A glutamate on one helix of the target, an aryl-sulfate sulfotransferase from Alphaproteobacteria, marks this binding site. Other acidic residues lie nearby, along with a small hydrophobic patch. The binder is a nanobody. All structures and effects on binding described here are computed predictions, not measurements.

Target sequence, possibly a single domain: MSSLVLRNVTIAGHRTSVRLEPSLWQALEEICNREETDLNDLCSEIAGRPRRGGFTSALREFIVSYYRGMAGGVTRNSAMALR

Starting nanobody: EVQLVESGGGLVQPGGSLRLSCAASGRTDSIKAMAWFRQAPGQEREFVAGITVLTGLTLYADSVRGRFTNSRDNSKNTLYLQMNSLRAEDTAVYYCAARIRRKTPDLSRPEEYDYWGQGTLVTVSS

Structure prediction before any mutation:
Amino acid sequence: MSSLVLRNVTIAGHRTSVRLEPSLWQALEEICNREETDLNDLCSEIAGRPRRGGFTSALREFIVSYYRGMAGGVTRNSAMALR
Amino acid sequence: EVQLVESGGGLVQPGGSLRLSCAASGRTDSIKAMAWFRQAPGQEREFVAGITVLTGLTLYADSVRGRFTNSRDNSKNTLYLQMNSLRAEDTAVYYCAARIRRKTPDLSRPEEYDYWGQGTLVTVSS
């Protein structure tokens, strides 16, 4: 990770600094747009879940899980050809 | 329009278990959160458990925490409530509710839910 981008998010009224790769920030914005939510609300929900690791790790896991769910639903017939 | 149908209610002895289901149909892709509420005779509806669709954030009323487990099957648009260690005070009609508005994660307010099922009766009695 040669470059992480710092952004502040508000979680339950508290400003929290988050460092993520630019492509992960873009992924979160895409998810927010698709799901008609905003970054602070999304982060607040993820922060409220039980976890064993840090918040940033939970964000990355959420992003991966989100797109894995889309690929599984969209590419069922083509999964053999593209994986 | 969303339709919600609860099932799984019945008569059970104290200490027993039941699993409630809520099948959602219609515009289910618009659902942002689902919850269980319950109502005993002469009481207002009480929040039991809720879950957000996008992130799976799950909240419980203090009275059921550790005994009830709320879960959702995305592939079937079905909300489940596993109820263990049941007590007489858990006797109620259990309602499934769905919210189509994206809002803050306060899942406990019945006025925040847009659609409701008809309810399923749970009786905990010797």

Numbering is sequential along each chain and follows no antibody scheme. The glutamate is target E45, which accepts hydrogen bonds from T52 and T55 in the binder's CDR2. Binder L54 lies against the patch formed by target L42, F62 and Y66, while CDR3 reaches the target's E36 and T37 loop. Each variant is built on the baseline, the best design so far, and compared with it.

## Variant 1: L57Y

Binder L57, in CDR2, rests against target E45, G48 and R49. In the prediction, L57Y appears neutral for binding. The pose shifts, and the tyrosine covers E45 and G48 but leaves R49. The ring seems an adequate substitute for leucine, and the baseline stands.

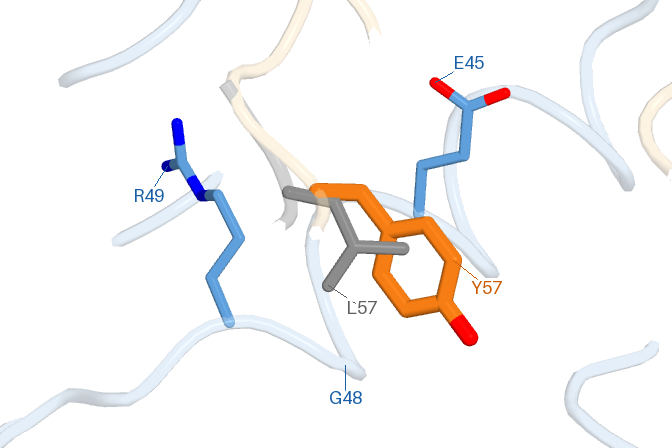
L57Y beside target E45, G48 and R49, with the old side chain gray, the new one orange and target residues blue. Dashes in these pictures mark polar contacts in a single prediction; the text goes by what most predictions agree on, which may be fewer bonds.

## Variant 2: K32R, L57Y, R102G

L57Y is joined by mutations of binder K32 in CDR1, which grazes target E35 and E36, and R102 in CDR3, which lies against E36 and T37. The predicted bond is about as strong as the baseline's.

In a shifted pose, R32 forms a salt bridge with target E45, Y57 again leaves R49, and G102 only brushes the target. Binder K103 pairs with target D38 and, like T104, meets D41. These gains may offset the lost packing. Nothing is kept.

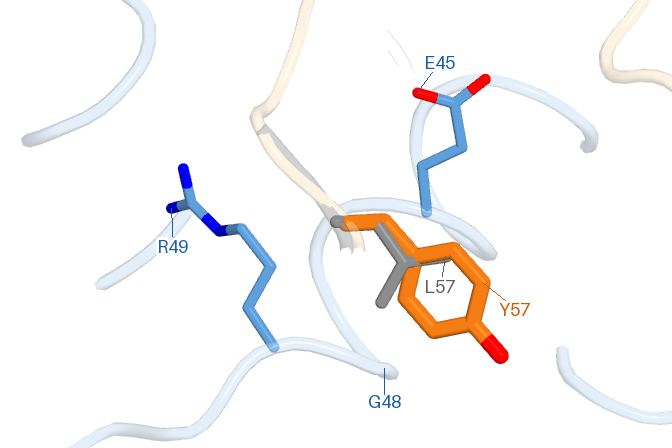
L57Y with target E45, G48 and R49.

## Variant 3: P105G

Binder P105, in CDR3, sits against target E45. With P105G, the modelled association deteriorates. Glycine makes no lasting contact, and although binder T104 reaches target D41, T52 loses its hydrogen bond to E45. In this setting, the rigid proline probably helps steady the groups around the glutamate.

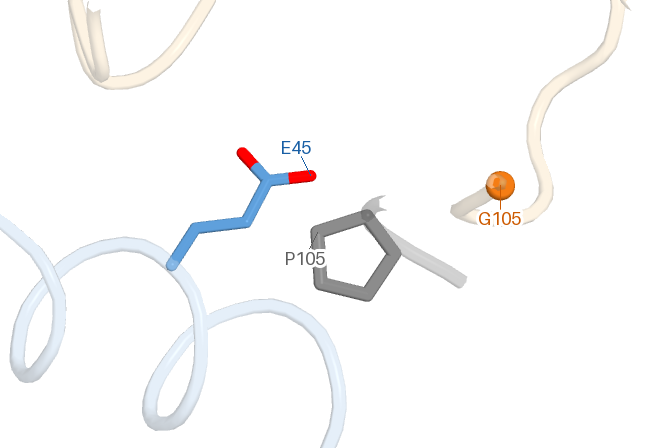
P105G beside target E45.

## Variant 4: L57Y, R99A, R102G

This variant replaces binder L57, on target E45, G48 and R49; R102, on E36 and T37; and R99, which has no steady partner. It is predicted to engage less strongly than the baseline.

The contacts resemble those of variant 2, including the bridge from binder K103 to target D38, but G102 loses touch and no R32 is present to pair with E45. Removing two arginines may be costly against an acidic surface.

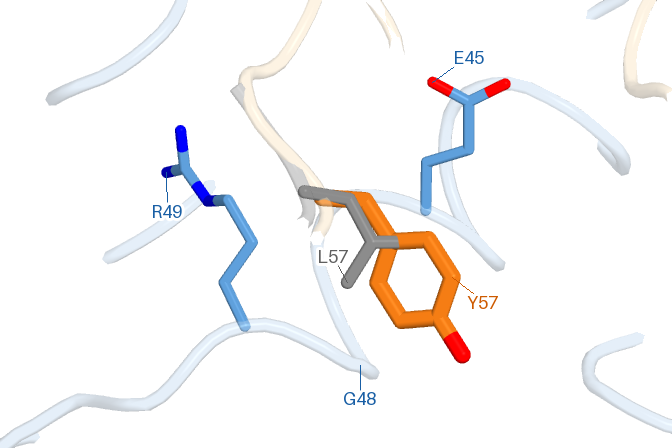
L57Y near target E45, G48 and R49.

## Variant 5: T55Y, L57Q, R102H

Binder T55 hydrogen-bonds to target E45, makes a backbone hydrogen bond with R49, and nestles against I46 and F62. It changes along with L57, beside G48, and R102, on the target loop. The mutations appear to compromise predicted binding severely, and no reliable pose emerges. Tyrosine may be too large for the threonine's niche, though any of the three could be responsible.

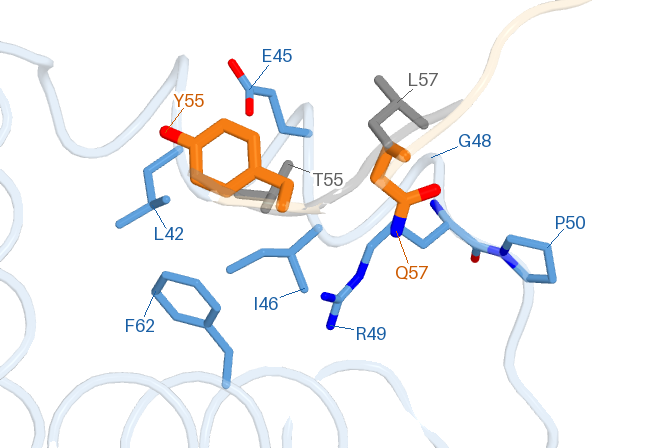
T55Y and L57Q laid onto the baseline pose, near target E45, I46, R49 and F62.

## Variant 6: K32H, L57W, R102A

Binder K32 skims target E35 and E36, L57 covers E45, G48 and R49, and R102 meets E36 and T37. With all three replaced, the computed bond is far weaker, and the binder cannot be placed with confidence. Lost positive charge and the bulk of tryptophan are both plausible causes.

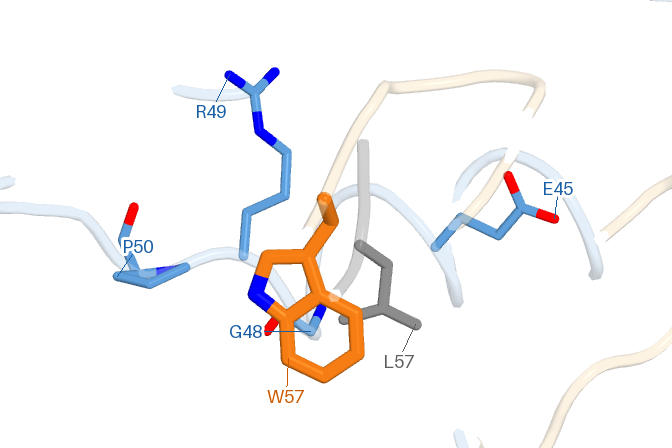
L57W with target E45, G48, R49 and P50.

## Variant 7: K32R, T55K, R102K

Binder K32 and R102, both near target E36, exchange residue types, and lysine replaces the T55 that bonds to E45. The predicted association deteriorates sharply, leaving no trustworthy pose. Added positive charge is evidently not enough. Since K32R is tolerated in variant 2, suspicion falls on the lysines, especially the one beside hydrophobic target I46 and F62.

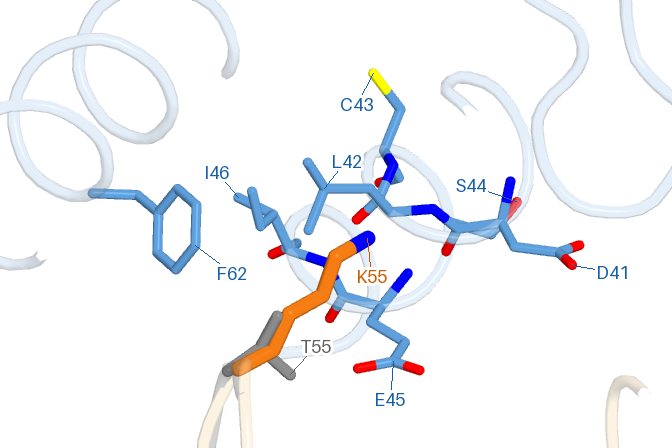
T55K laid onto the baseline pose, near target L42, E45, I46 and F62.

## Variant 8: T55N

Here only binder T55 changes, at its station among target E45, I46, R49 and F62. The variant is expected to engage far less strongly, and its placement is uncertain. Asparagine can also donate hydrogen bonds, so polarity alone seems insufficient. Threonine's compact branch probably matters because it offers a hydroxyl to the glutamate and a methyl to the hydrophobic surface.

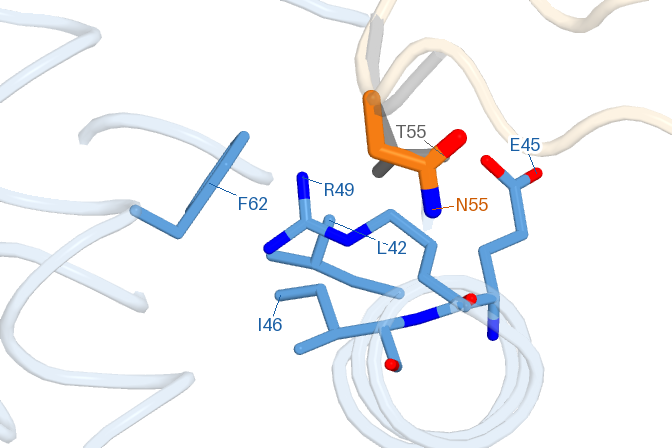
T55N laid onto the baseline pose, among target L42, E45, I46, R49 and F62.

## Variant 9: L57D, P105V, D114A

Binder L57 and P105 both touch target E45, whereas D114 in CDR3 has no regular contact. Together the mutations appear to damage predicted binding badly, and no dependable complex forms. An aspartate near E45 could be repelled, but losing the proline, already costly in variant 3, may also contribute.

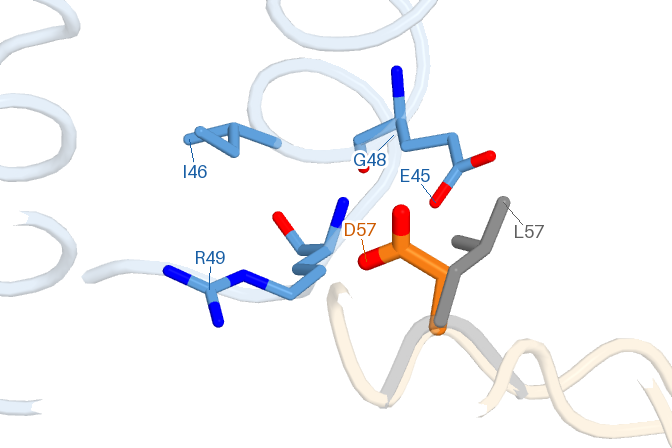
L57D laid onto the baseline pose, near target E45, I46, G48 and R49.

## Variant 10: L57H

Histidine alone replaces binder L57 over target E45, G48 and R49. The modelled bond is far weaker than the baseline's, with no settled pose. Because tyrosine is tolerated, a ring as such is not the obstacle. The smaller, more polar imidazole may cover this surface poorly.

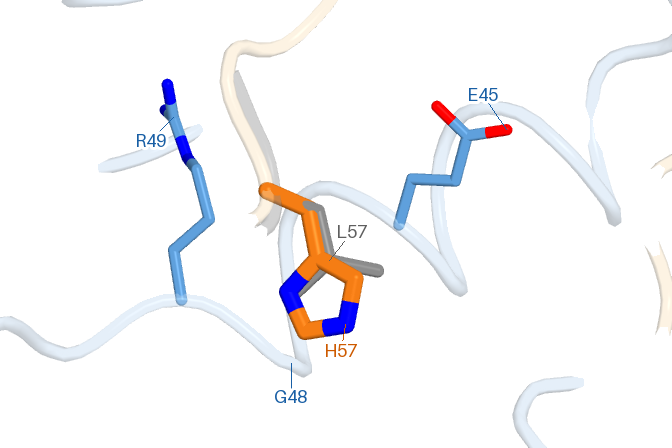
L57H beside target E45, G48 and R49.

## Variant 11: T52S, L57Y, I100P

Binder T52 both hydrogen-bonds to and leans on target E45, L57 lies on E45, G48 and R49, and I100 in CDR3 has no steady contact. With these mutations, the predicted association improves, and all three enter the baseline.

The pose shifts. S52 keeps the hydrogen bond without the packing, Y57 reaches R49 as well as E45 and G48, and binder R102 now forms a salt bridge with E45. P100 makes no steady contact but may shape the loop. L57Y was neutral alone, so the gain probably needs at least one of its companions.

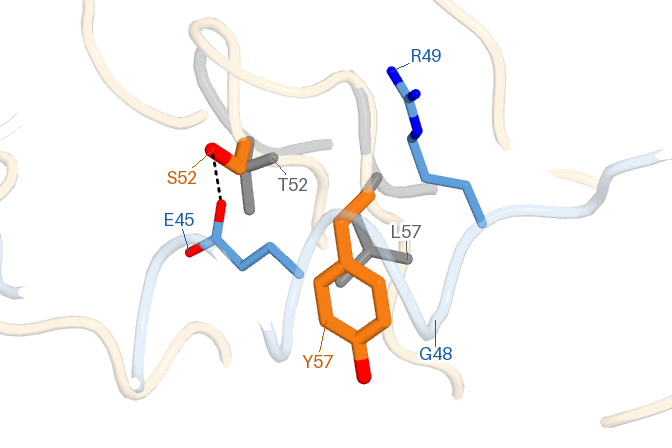
L57Y and T52S with target E45, G48 and R49.

## Variant 12: T55A, G56R, R102Y

Binder T55 bonds to target E45 and R49, G56 grazes R49, and R102 rests on T37 while pairing with E45. The variant is predicted to engage far less strongly than the new baseline, and no credible pose is found. It removes both a hydroxyl and a charge from around E45 and puts an arginine near target R49, any of which could hurt.

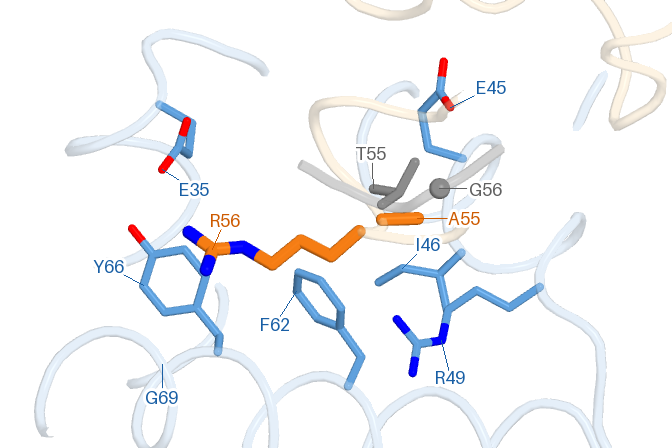
T55A and G56R near target E45, I46, R49 and F62.

## Variant 13: R102G

Binder R102, with its contact to target T37 and salt bridge to E45, is now mutated alone. The calculation points to a severe loss of binding, with no reliable placement. This baseline seems to depend on the arginine, most likely as the positive partner for E45.

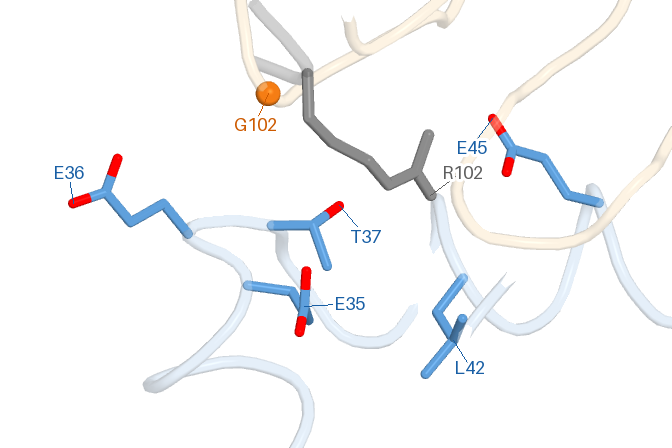
R102G near target E35, E36, T37 and E45.

## Variant 14: K32R, R101K, R102G

R102G again removes the bridge to target E45. It comes with mutations of binder K32, which just reaches E35, and R101, which has no stable partner. The predicted bond is stronger, and this variant becomes the baseline.

As the pose shifts, R32 takes over the salt bridge to E45. K101 lies against target E35 and E36 and pairs with E35, while G102 brushes E36. The two new side chains together more than make up for R102G, which suggests that E45 benefits from a positive partner supplied by either CDR1 or CDR3.

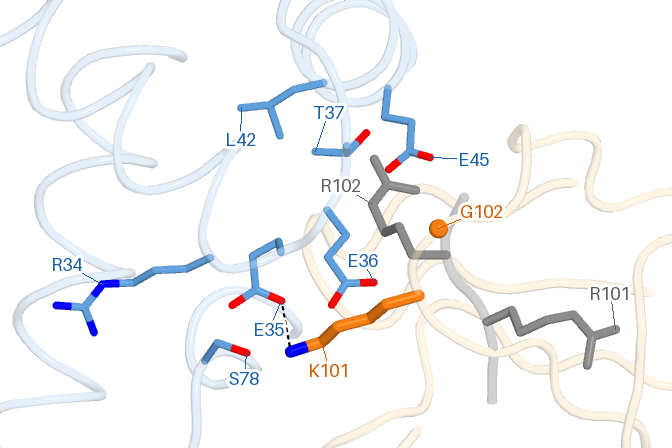
R101K and R102G near target E35, E36, T37 and E45.

## Variant 15: Y57K

In this baseline, binder Y57 covers target E45 and G48. With Y57K, the computed association deteriorates greatly. The pose moves, and lysine touches E45 without forming a salt bridge and loses G48. As with histidine, the inference is that this position needs nonpolar surface more than a polar or charged group.

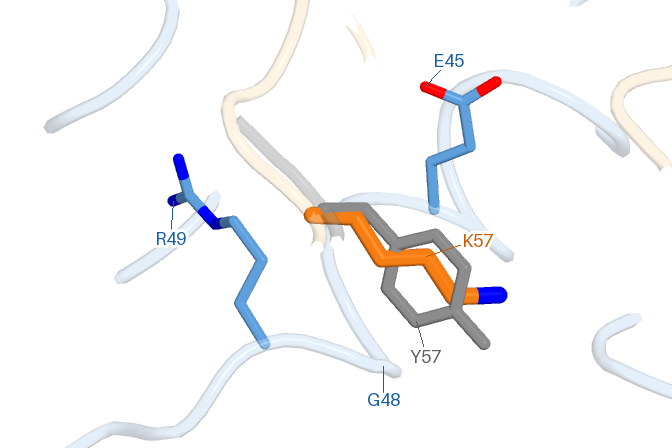
Y57K with target E45, G48 and R49.

## Variant 16: L54Y

Binder L54 fits against target E35, L42, F62 and Y66. The L54Y variant is predicted to engage far less strongly, and no convincing pose remains. Aromatic neighbors might seem to invite another ring, but tyrosine is probably too long and flat for a space that suits leucine.

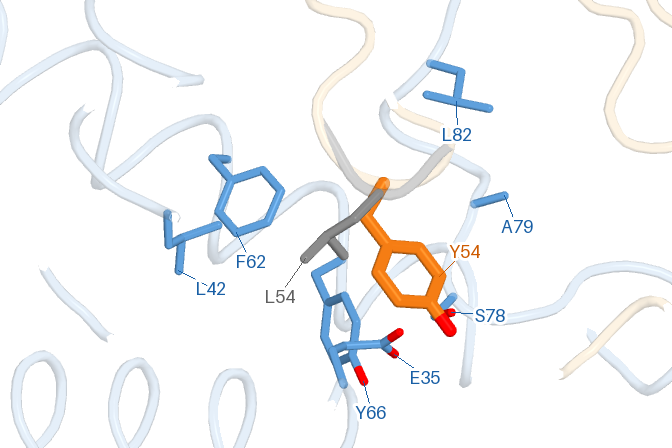
L54Y laid onto the baseline pose, near target E35, L42, F62 and Y66.

## Variant 17: P105G

Binder P105 now rests on target D41 instead of E45. In the model, P105G appears to boost binding, and it is carried forward.

The pose shifts and G105 makes a backbone hydrogen bond to D41, plausibly through the amide hydrogen that proline lacks. Binder R32 gains a salt bridge to D41, T104 meets target T37, and Y57 regains R49. The contrast with variant 3 probably reflects the intervening mutations, which have brought this position to a different partner.

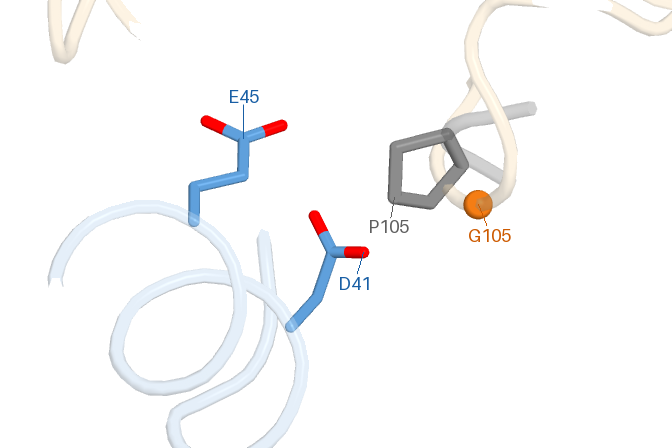
P105G with target D41 and E45.

## Variant 18: L54I, G56S, Y57R

Three binder CDR2 residues change: L54 on the hydrophobic patch, G56 at the edge of target R49, and Y57 over E45, G48 and R49. The expected bond is far weaker, and the pose is unresolved. Arginine may repeat lysine's difficulty at 57, though isoleucine's different branching or the loss of a flexible glycine could also matter.

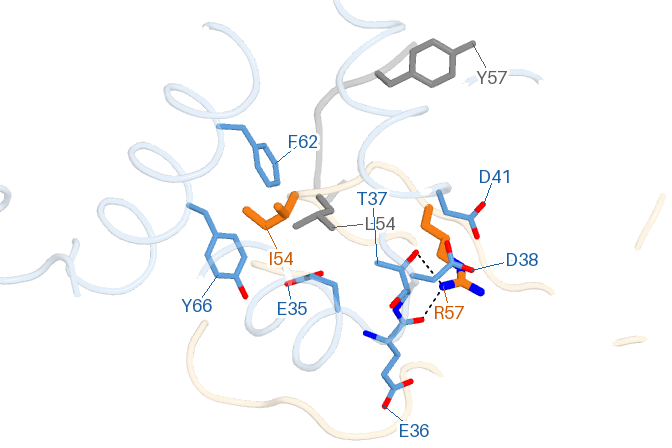
L54I and Y57R, shown with target E35, E36, T37, D38, D41, F62 and Y66.

## Variant 19: R32S, S52L, Y57L

Binder R32 bridges target D41 and E45 and hydrogen-bonds to T37, S52 bonds to E45, and Y57 covers E45, G48 and R49. With all three replaced, the predicted association falls steeply, and no firm pose survives. Leucine served at 57 originally, so the likelier cause is the loss of the arginine and hydroxyl around E45.

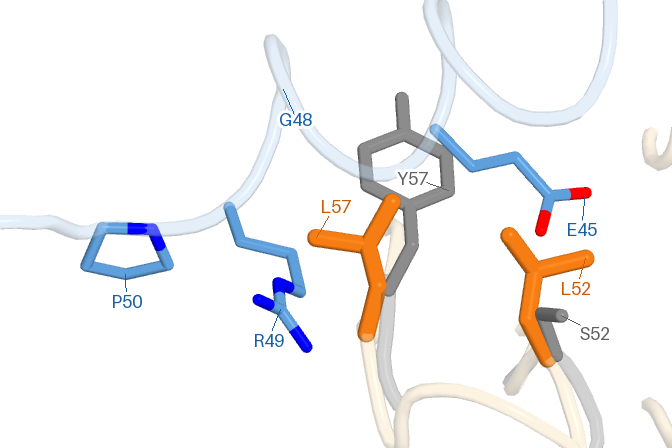
Y57L and S52L laid onto the baseline pose, near target E45, G48, R49 and P50.

## What the target favors

The best design is variant 17, which carries K32R, T52S, L57Y, I100P, R101K, R102G and P105G. It has a confidently modelled interface and is predicted to bind far better than the starting nanobody.

Final sequence: EVQLVESGGGLVQPGGSLRLSCAASGRTDSIRAMAWFRQAPGQEREFVAGISVLTGYTLYADSVRGRFTNSRDNSKNTLYLQMNSLRAEDTAVYYCAARPKGKTGDLSRPEEYDYWGQGTLVTVSS

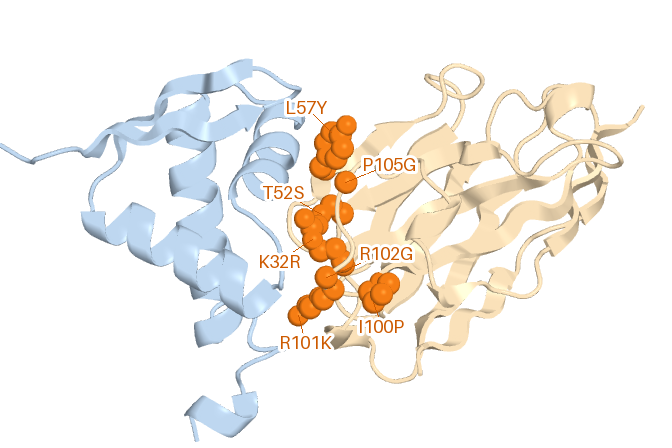
The final complex, with the target pale blue, the binder pale orange and side chains that differ from the start as orange spheres.

The predictions favor surrounding target E45 with small hydroxyl side chains, serine at binder 52 and threonine at 55, plus an arginine. From binder 32, that arginine also reaches target D41 and T37. Binder 54 suits leucine against target L42, F62 and Y66, and 57 suits tyrosine or leucine over G48 and R49.

In CDR3, the favored arrangement has lysine at 101 paired with target E35 and threonine at 104 against T37 and D41. Glycines at 102 and 105 offer backbone hydrogen bonds to E36 and D41, but each helps or is tolerated only in a suitable context.

The predictions argue against replacing binder T55, enlarging L54 to tyrosine, putting histidine or lysine at 57, and removing the arginine that pairs with target E45 without supplying another. On this acidic surface, positive charge appears most useful where it can form a salt bridge without disturbing the close fit of CDR2.